# Replacements in a minibinder against a Pasteurellaceae DUF5067 protein

The target is a DUF5067 domain-containing protein from Pasteurellaceae.

Target sequence: MKFIKSLAIVGLSSLLAITTAQAAEKNTAKQVSSKKQDYALTQFNKNVGLQLTKRGIQMGENNQPLVTLTYLVQNKGQNKIKSITWISGYTLDAKTFYTQEVPINFQPALPAQRQMEVTITVPLNTMPEAAQKIFLDKAANVGAINGAKNVVFSNGKKIVVSK

Starting binder: GLSGMAAIIDLPGGRRQIRVVADPEADISPEEVRRRMKRYARKLARKYLPDSRRSRIIAFERDEEGRFILRILYS

Backbone model:
């Protein structure tokens, strides 16, 4: 009995060490970083905060369920932000089960040191069946890994982390 | 027009959205605020979502600070 539990714990520990959801963005950046991407990611993170704060299901037209994903989007820098693009990787038990690219434009540009809640809406039936099951489970501990892609400032400057 | 911010989200596969935030104004009814926010969103949709053919309001609500939130789905 102890050896079976130990083998499971070792396997889970290795998986958990690889897939710590809220810290995986930093570890993933180190794994794929070049010197240029590492610098760009550091600059992105100094200027942009992204946090999944809540999720839900809303009924749309014709009883079509919509997944809602609410982000707090922060301008942590000194320049107004015109647009941000990131990749949301939604996780359950530290494993990514659904991804989406999220391009956002602000009008007017998001002022320095200000923040905005943004709710992303996705029709449930456009998702793979496994993702549908997870989002329908209100008790599931869904987290997010937010991969930086780019940010564009009103002065024309931009930070590109990935193409 | 309305004083506020909008976020335009152009997701692939026709999952395009505009979120408008506006402060309440003392002598303007919530219904008139909603109409003005929708007009503002339509201007933004012409600029950022030019291929959209339909729109649907999916939420009109107040946040904790009392600001109006309008979310519109475009397809």
């Amino acid at each position: 009995m102890k050896f079976i539990k130990s083998l499971a714990i070792v396997g889970l520990s290795s998986l958990l060490a690889i897939t710590t959801a809220q810290a995986a963005e930093k570890n993933t950046a180190k794994q794929v970083s070049s010197k240029k991407q590492d610098y760009a990611l550091t600059q992105f993170n100094k200027n942009v905060g992204l946090q999944l704060t809540k999720r839900g299901i809303q009924m749309g037209e014709n009883n079509q369920p919509l997944v809602t994903l609410t982000y707090l989007v922060q301008n942590k820098g000194q320049n107004k932000i015109k647009s941000i693009t990131w990749i949301s990787g939604y996780t359950l038990d530290a494993k990514t089960f659904y991804t989406q690219e999220v391009p956002i434009n602000f009008q007017p540009a998001l002022p320095a040191q200000r923040q905005m809640e943004v709710t992303i809406t996705v029709p449930l039936n456009t998702m793979p069946e496994a993702a549908q099951k997870i989002f329908l489970d209100k008790a599931a501990n869904v987290g997010a890994i937010n991969g930086a892609k780019n940010v564009v400032f009103s002065n024309g400057k931009k930070i590109v982390v990935s193409k | 027009g309305l004083s506020g911010m909008a976020a335009i989200i152009d997701l692939p596969g026709g999952r395009r959205q505009i979120r408008v935030v506006a402060d309440p104004e003392a002598d303007i009814s919530p219904e008139e605020v909603r109409r003005r926010m929708k007009r503002y969103a339509r201007k933004l949709a012409r600029k950022y979502l030019p291929d959209s053919r339909r729109s649907r309001i999916i939420a009109f609500e107040r946040d904790e600070e009392g600001r109006f939130i309008l979310r519109i789905l475009y397809s």

All structures and binding changes here come from computational prediction, not measurement.

## p.Arg15Ile and p.Ile58Leu

Within the binder, p.Arg15Ile and p.Ile58Leu together greatly increase predicted affinity. Ile15, on strand 2, rests against target Pro123 as the arginine does. Leu58, on strand 3, keeps a backbone hydrogen bond to target Gln58 and contact with Thr121. Binder Leu11 and Pro12 gain contacts with target Ile120 and Glu101, respectively.

A nonpolar side chain may suit the proline ring better than a charged one, but this mutant alone cannot separate the replacements. It becomes the working design.

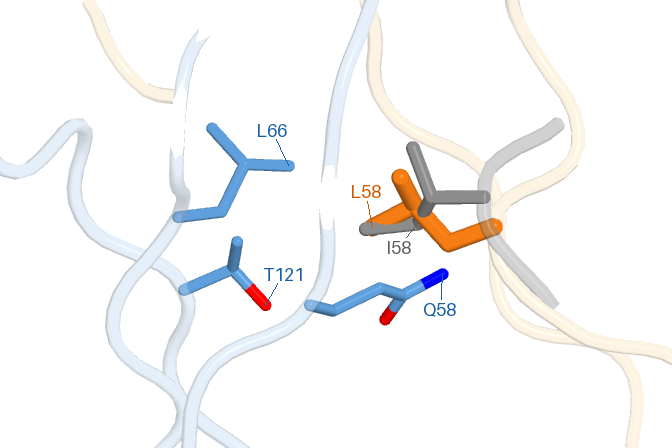
p.Ile58Leu, with the old side chain gray, the new one orange, and target Gln58, Leu66 and Thr121 blue. In every panel, a dashed line is a polar contact in that particular model; the text counts only contacts that most of the models share.

## p.Asp10Trp and p.Ile15Val

Were the binder to take on p.Asp10Trp and p.Ile15Val, the predicted result would be a large loss of binding. On strand 1, Asp10 only grazes target Pro103, whereas Trp10 forms a backbone hydrogen bond with it. Val15 still meets target Pro123. Binder Arg19 gains contact with target Val118, while binder Tyr48 loses target Asn105.

These shifts hardly explain the loss; tryptophan's bulk or valine's smaller surface could contribute. Neither replacement is kept.

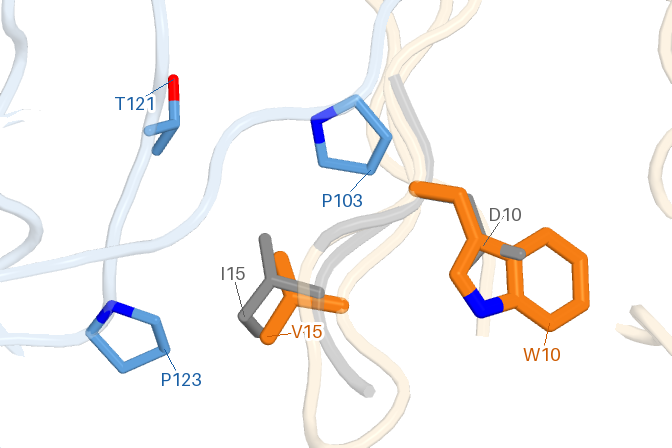
p.Asp10Trp and p.Ile15Val with target Pro103, Thr121 and Pro123.

## p.Ile8Asn and p.Leu58Tyr

The p.Ile8Asn and p.Leu58Tyr mutant is flagged in prediction as probably far looser than the working design. In the working design, Ile8 pairs its backbone with target Asn105 and lies against it, while Leu58 engages target Gln58 and Thr121. The mutant cannot be placed reliably, so its contacts are unknown. Asparagine may weaken strand 1, or tyrosine may crowd its site. Both are dropped.

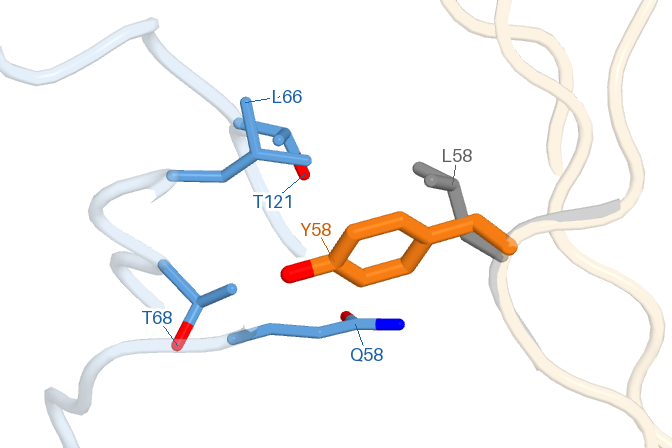
p.Leu58Tyr overlaid on the working design's pose, with target Gln58, Leu66, Thr68 and Thr121.

## p.Gln17Asn and p.Arg19Lys

Against the target, the p.Gln17Asn and p.Arg19Lys mutant is predicted to perform on par with the working design. On strand 2, the shorter Asn17 keeps its hydrogen bond to the target Thr121 backbone but loses those to that side chain and the Thr119 backbone. Lys19 still bonds to the target Glu117 backbone, with its packing shifted to Met116.

New contacts from binder Ile9, Asp10 and Ile15 may offset the losses. The working design stands.

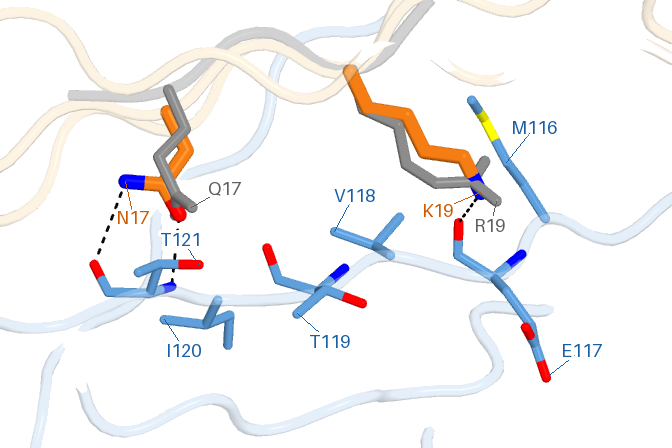
p.Gln17Asn and p.Arg19Lys beside target Met116 through Thr121.

## p.Met5Gln and p.Leu44Val

Together, p.Met5Gln and p.Leu44Val decrease the binder's computed affinity. Met5, on strand 1, touches target Pro108, Leu110 and Met116, whereas Gln5 retains only Met116. In the helix, Val44 keeps leucine's contact with target Gln107, and binder Lys47 and Tyr48 add contacts there.

A polar amide may suit the hydrophobic patch poorly, though the smaller valine could also be responsible. Neither carries forward.

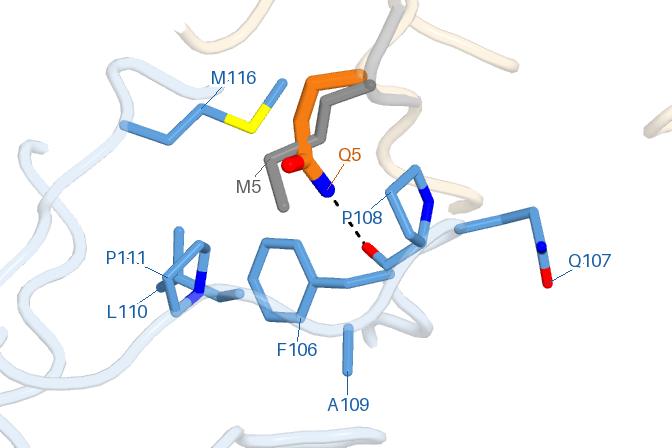
p.Met5Gln with target Phe106 through Pro111 and Met116.

## p.Arg19Gln

Were the binder to adopt p.Arg19Gln, the expected result would be improved binding. Arg19 leans on target Glu117 and bonds to its backbone. Gln19 bonds to the backbones of both Glu117 and Thr119, and binder Ala7 gains contact with target Val118.

Glutamine's amide both donates and accepts hydrogen bonds, which plausibly suits an exposed strand backbone better than arginine or lysine side chains, which only donate. This mutant becomes the working design.

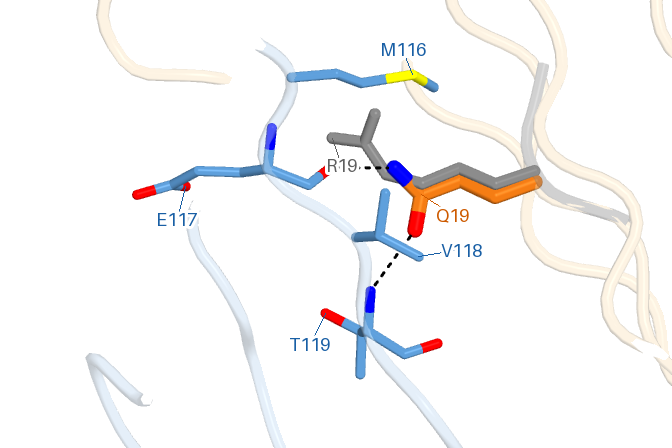
p.Arg19Gln with target Met116 through Thr119.

## p.Leu58Ile

The p.Leu58Ile reversion is flagged as probably indistinguishable from the working design in modelled binding. Both isomers bond through their backbone to target Gln58 and touch Thr121, although binder Arg71 loses its hydrogen bonds to those residues. This suggests that p.Arg15Ile supplies most of the first mutant's gain. Leu58 stays.

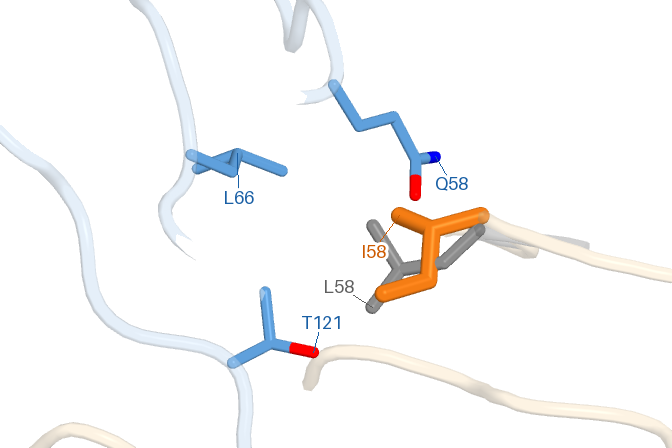
p.Leu58Ile with target Gln58, Leu66 and Thr121.

## p.Ser75Thr

The p.Ser75Thr mutant performs like the working design in prediction. Neither residue at the end of strand 4 makes lasting target contact, so the extra methyl presumably has nothing to engage. Ser75 stays.

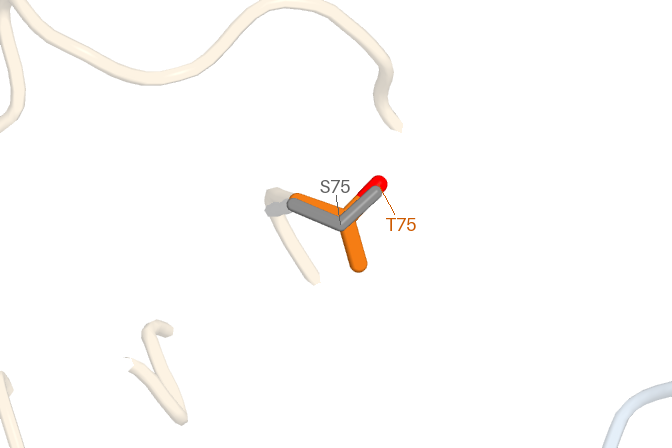
p.Ser75Thr, with no target residue close enough to draw.

## p.Ser29Thr and p.Val33Ile

Within the binder, p.Ser29Thr and p.Val33Ile leave predicted affinity essentially unaltered. Loop position 29 and helix position 33 each gain a carbon but remain off the interface. Neither replacement is retained.

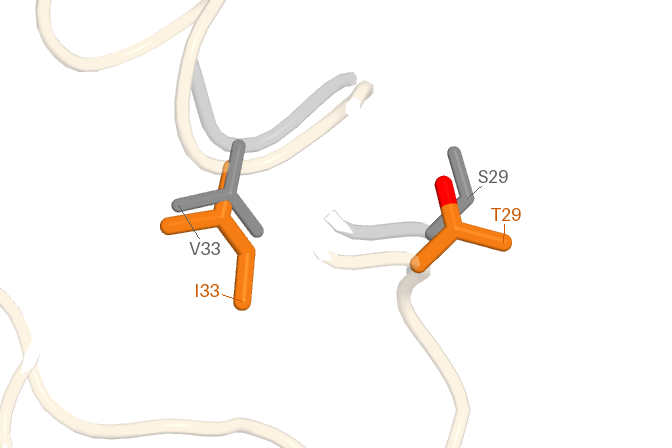
p.Ser29Thr and p.Val33Ile, with no target residue nearby.

## p.Asp10Asn

Were the binder to take on p.Asp10Asn, no appreciable change in binding would be expected. Both residues merely brush target Pro103, suggesting that the negative charge matters little. Asp10 stays.

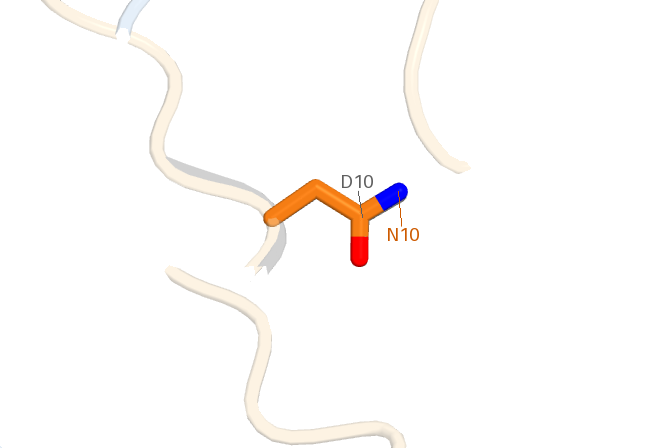
p.Asp10Asn, with no target residue within drawing range.

## p.Arg54Trp

Prediction flags p.Arg54Trp as probably no tighter or looser than the working design. Arg54, on strand 3, forms a salt bridge with target Glu61, while tryptophan finds no stable partner. The bridge appears dispensable, perhaps because water competes for the charges. Arg54 stays.

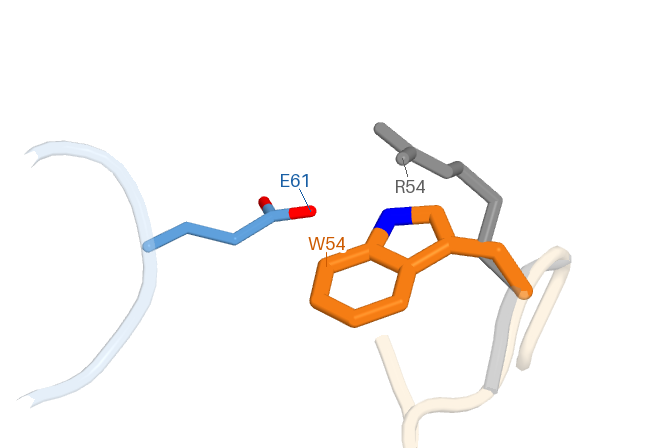
p.Arg54Trp with target Glu61.

## p.Ser3Ile

Against the target, p.Ser3Ile is computed to match the working design. Neither residue at this loop position holds a target contact. Binder Leu11 gains target Gln100, while binder Tyr40 loses its bond to target Gln107 and binder Arg56 leaves target Gly60. These shifts may be minor or cancel out. Ser3 stays.

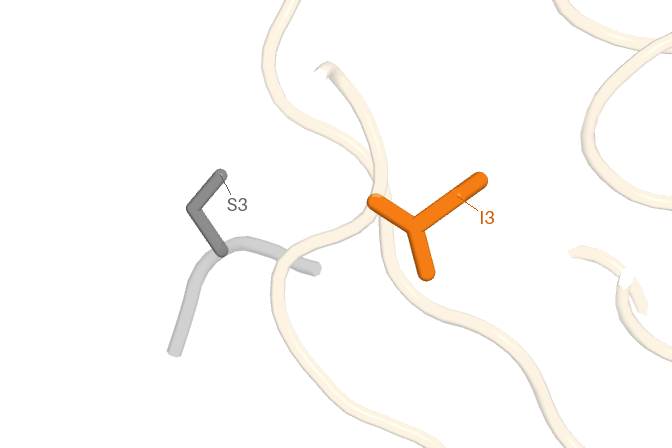
p.Ser3Ile, with the old binder overlaid on the new pose and no target residue nearby.

## p.Met5Pro

The p.Met5Pro replacement does not appreciably alter predicted affinity. Proline keeps target Met116 but gives up Pro108 and Leu110, just as glutamine does. Losing those contacts therefore seems insufficient to explain the earlier decline, leaving glutamine's polarity or p.Leu44Val as candidates. Met5 stays.

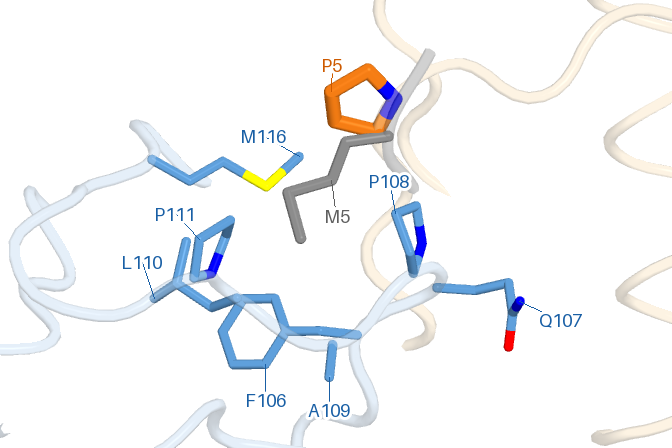
p.Met5Pro with target Phe106 through Pro111 and Met116.

## p.Met5Leu

Were the binder to carry p.Met5Leu, modelled binding would stay about the same. Leucine retains target Pro108 and Met116 but loses Leu110, and binder Gln19 now also touches Met116. The patch seems to accept several nonpolar shapes. The working design is unchanged.

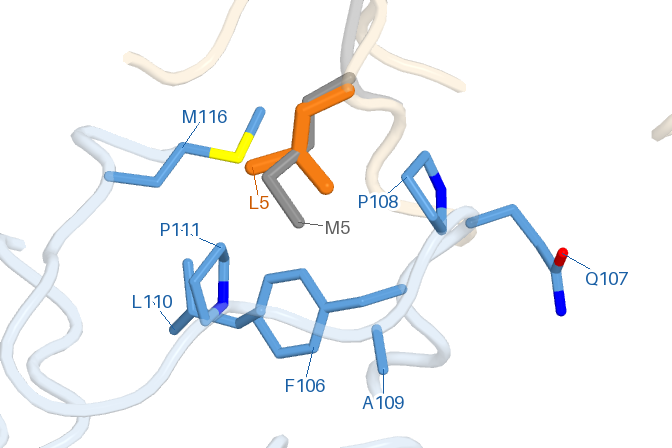
p.Met5Leu with target Phe106 through Pro111 and Met116.

## p.Ser29Thr and p.Tyr40Glu

The p.Ser29Thr and p.Tyr40Glu pair is flagged as probably equivalent to the working design in predicted binding. Position 29 remains off the interface. Helix residue Tyr40 bonds to the target Gln107 backbone, whereas Glu40 has no persistent contact, so that bond seems to contribute little. Neither replacement is kept.

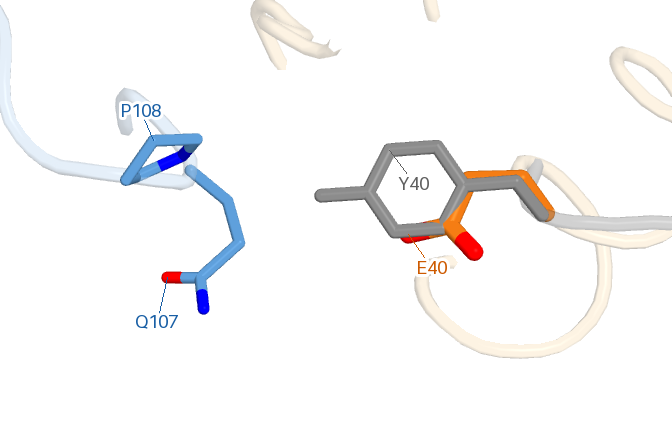
p.Tyr40Glu with target Gln107 and Pro108.

## p.Ser3Ile and p.Phe68Tyr

Against the target, the p.Ser3Ile and p.Phe68Tyr mutant is predicted to perform on par with the working design. Neither loop position 3 nor position 68 on strand 4 steadily engages the target, before or after. Binder Tyr40 again loses its hydrogen bond without evident cost. Both replacements are set aside.

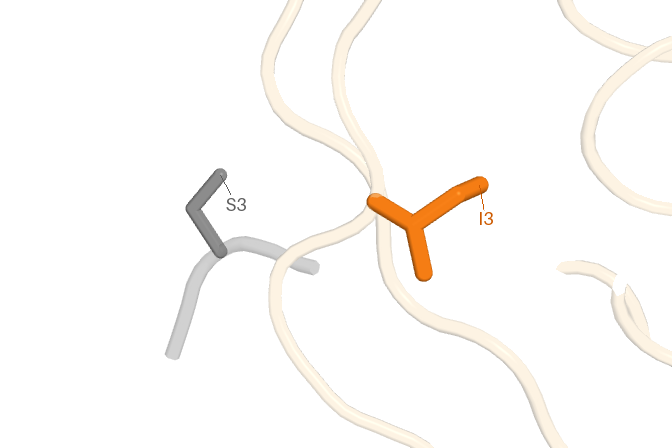
p.Ser3Ile, with the old binder superposed on the new pose and no target residue nearby.

## The design with p.Arg15Ile, p.Arg19Gln and p.Ile58Leu

The best design overall carries these three replacements. Its interface is confidently modelled, and its predicted binding far exceeds the starting binder's.

Final binder: GLSGMAAIIDLPGGIRQIQVVADPEADISPEEVRRRMKRYARKLARKYLPDSRRSRILAFERDEEGRFILRILYS

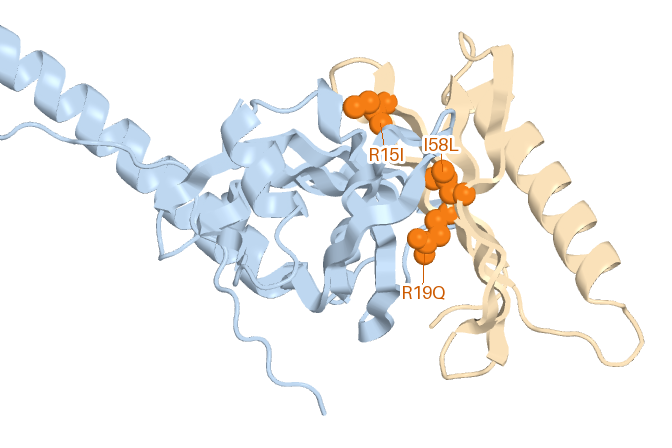
The final complex, with the target pale blue, the binder pale orange and the replaced side chains as orange spheres.

The predictions favor a binder whose first strand pairs with the target backbone, Ala6 with target Gln107 and Ile8 with target Asn105. Nonpolar binder Ala7, Ile9 and Leu11 cover target Val102, Ile104, Phe106, Val118 and Ile120. On strand 2, they favor isoleucine at 15 against target Pro123 and glutamine at 19 along the target Glu117 and Thr119 backbone. An amide at binder position 17 and leucine or isoleucine at 58 meet target Thr121, while binder position 5 accepts methionine, leucine or proline.

The polar contacts of binder Tyr40 and Arg54 appear optional, and the replacements tried off the interface bring no predicted gain. The predictions argue against Trp10 with Val15, Asn8 with Tyr58, and Gln5 with Val44 in the binder, though the responsible member of each pair is unresolved.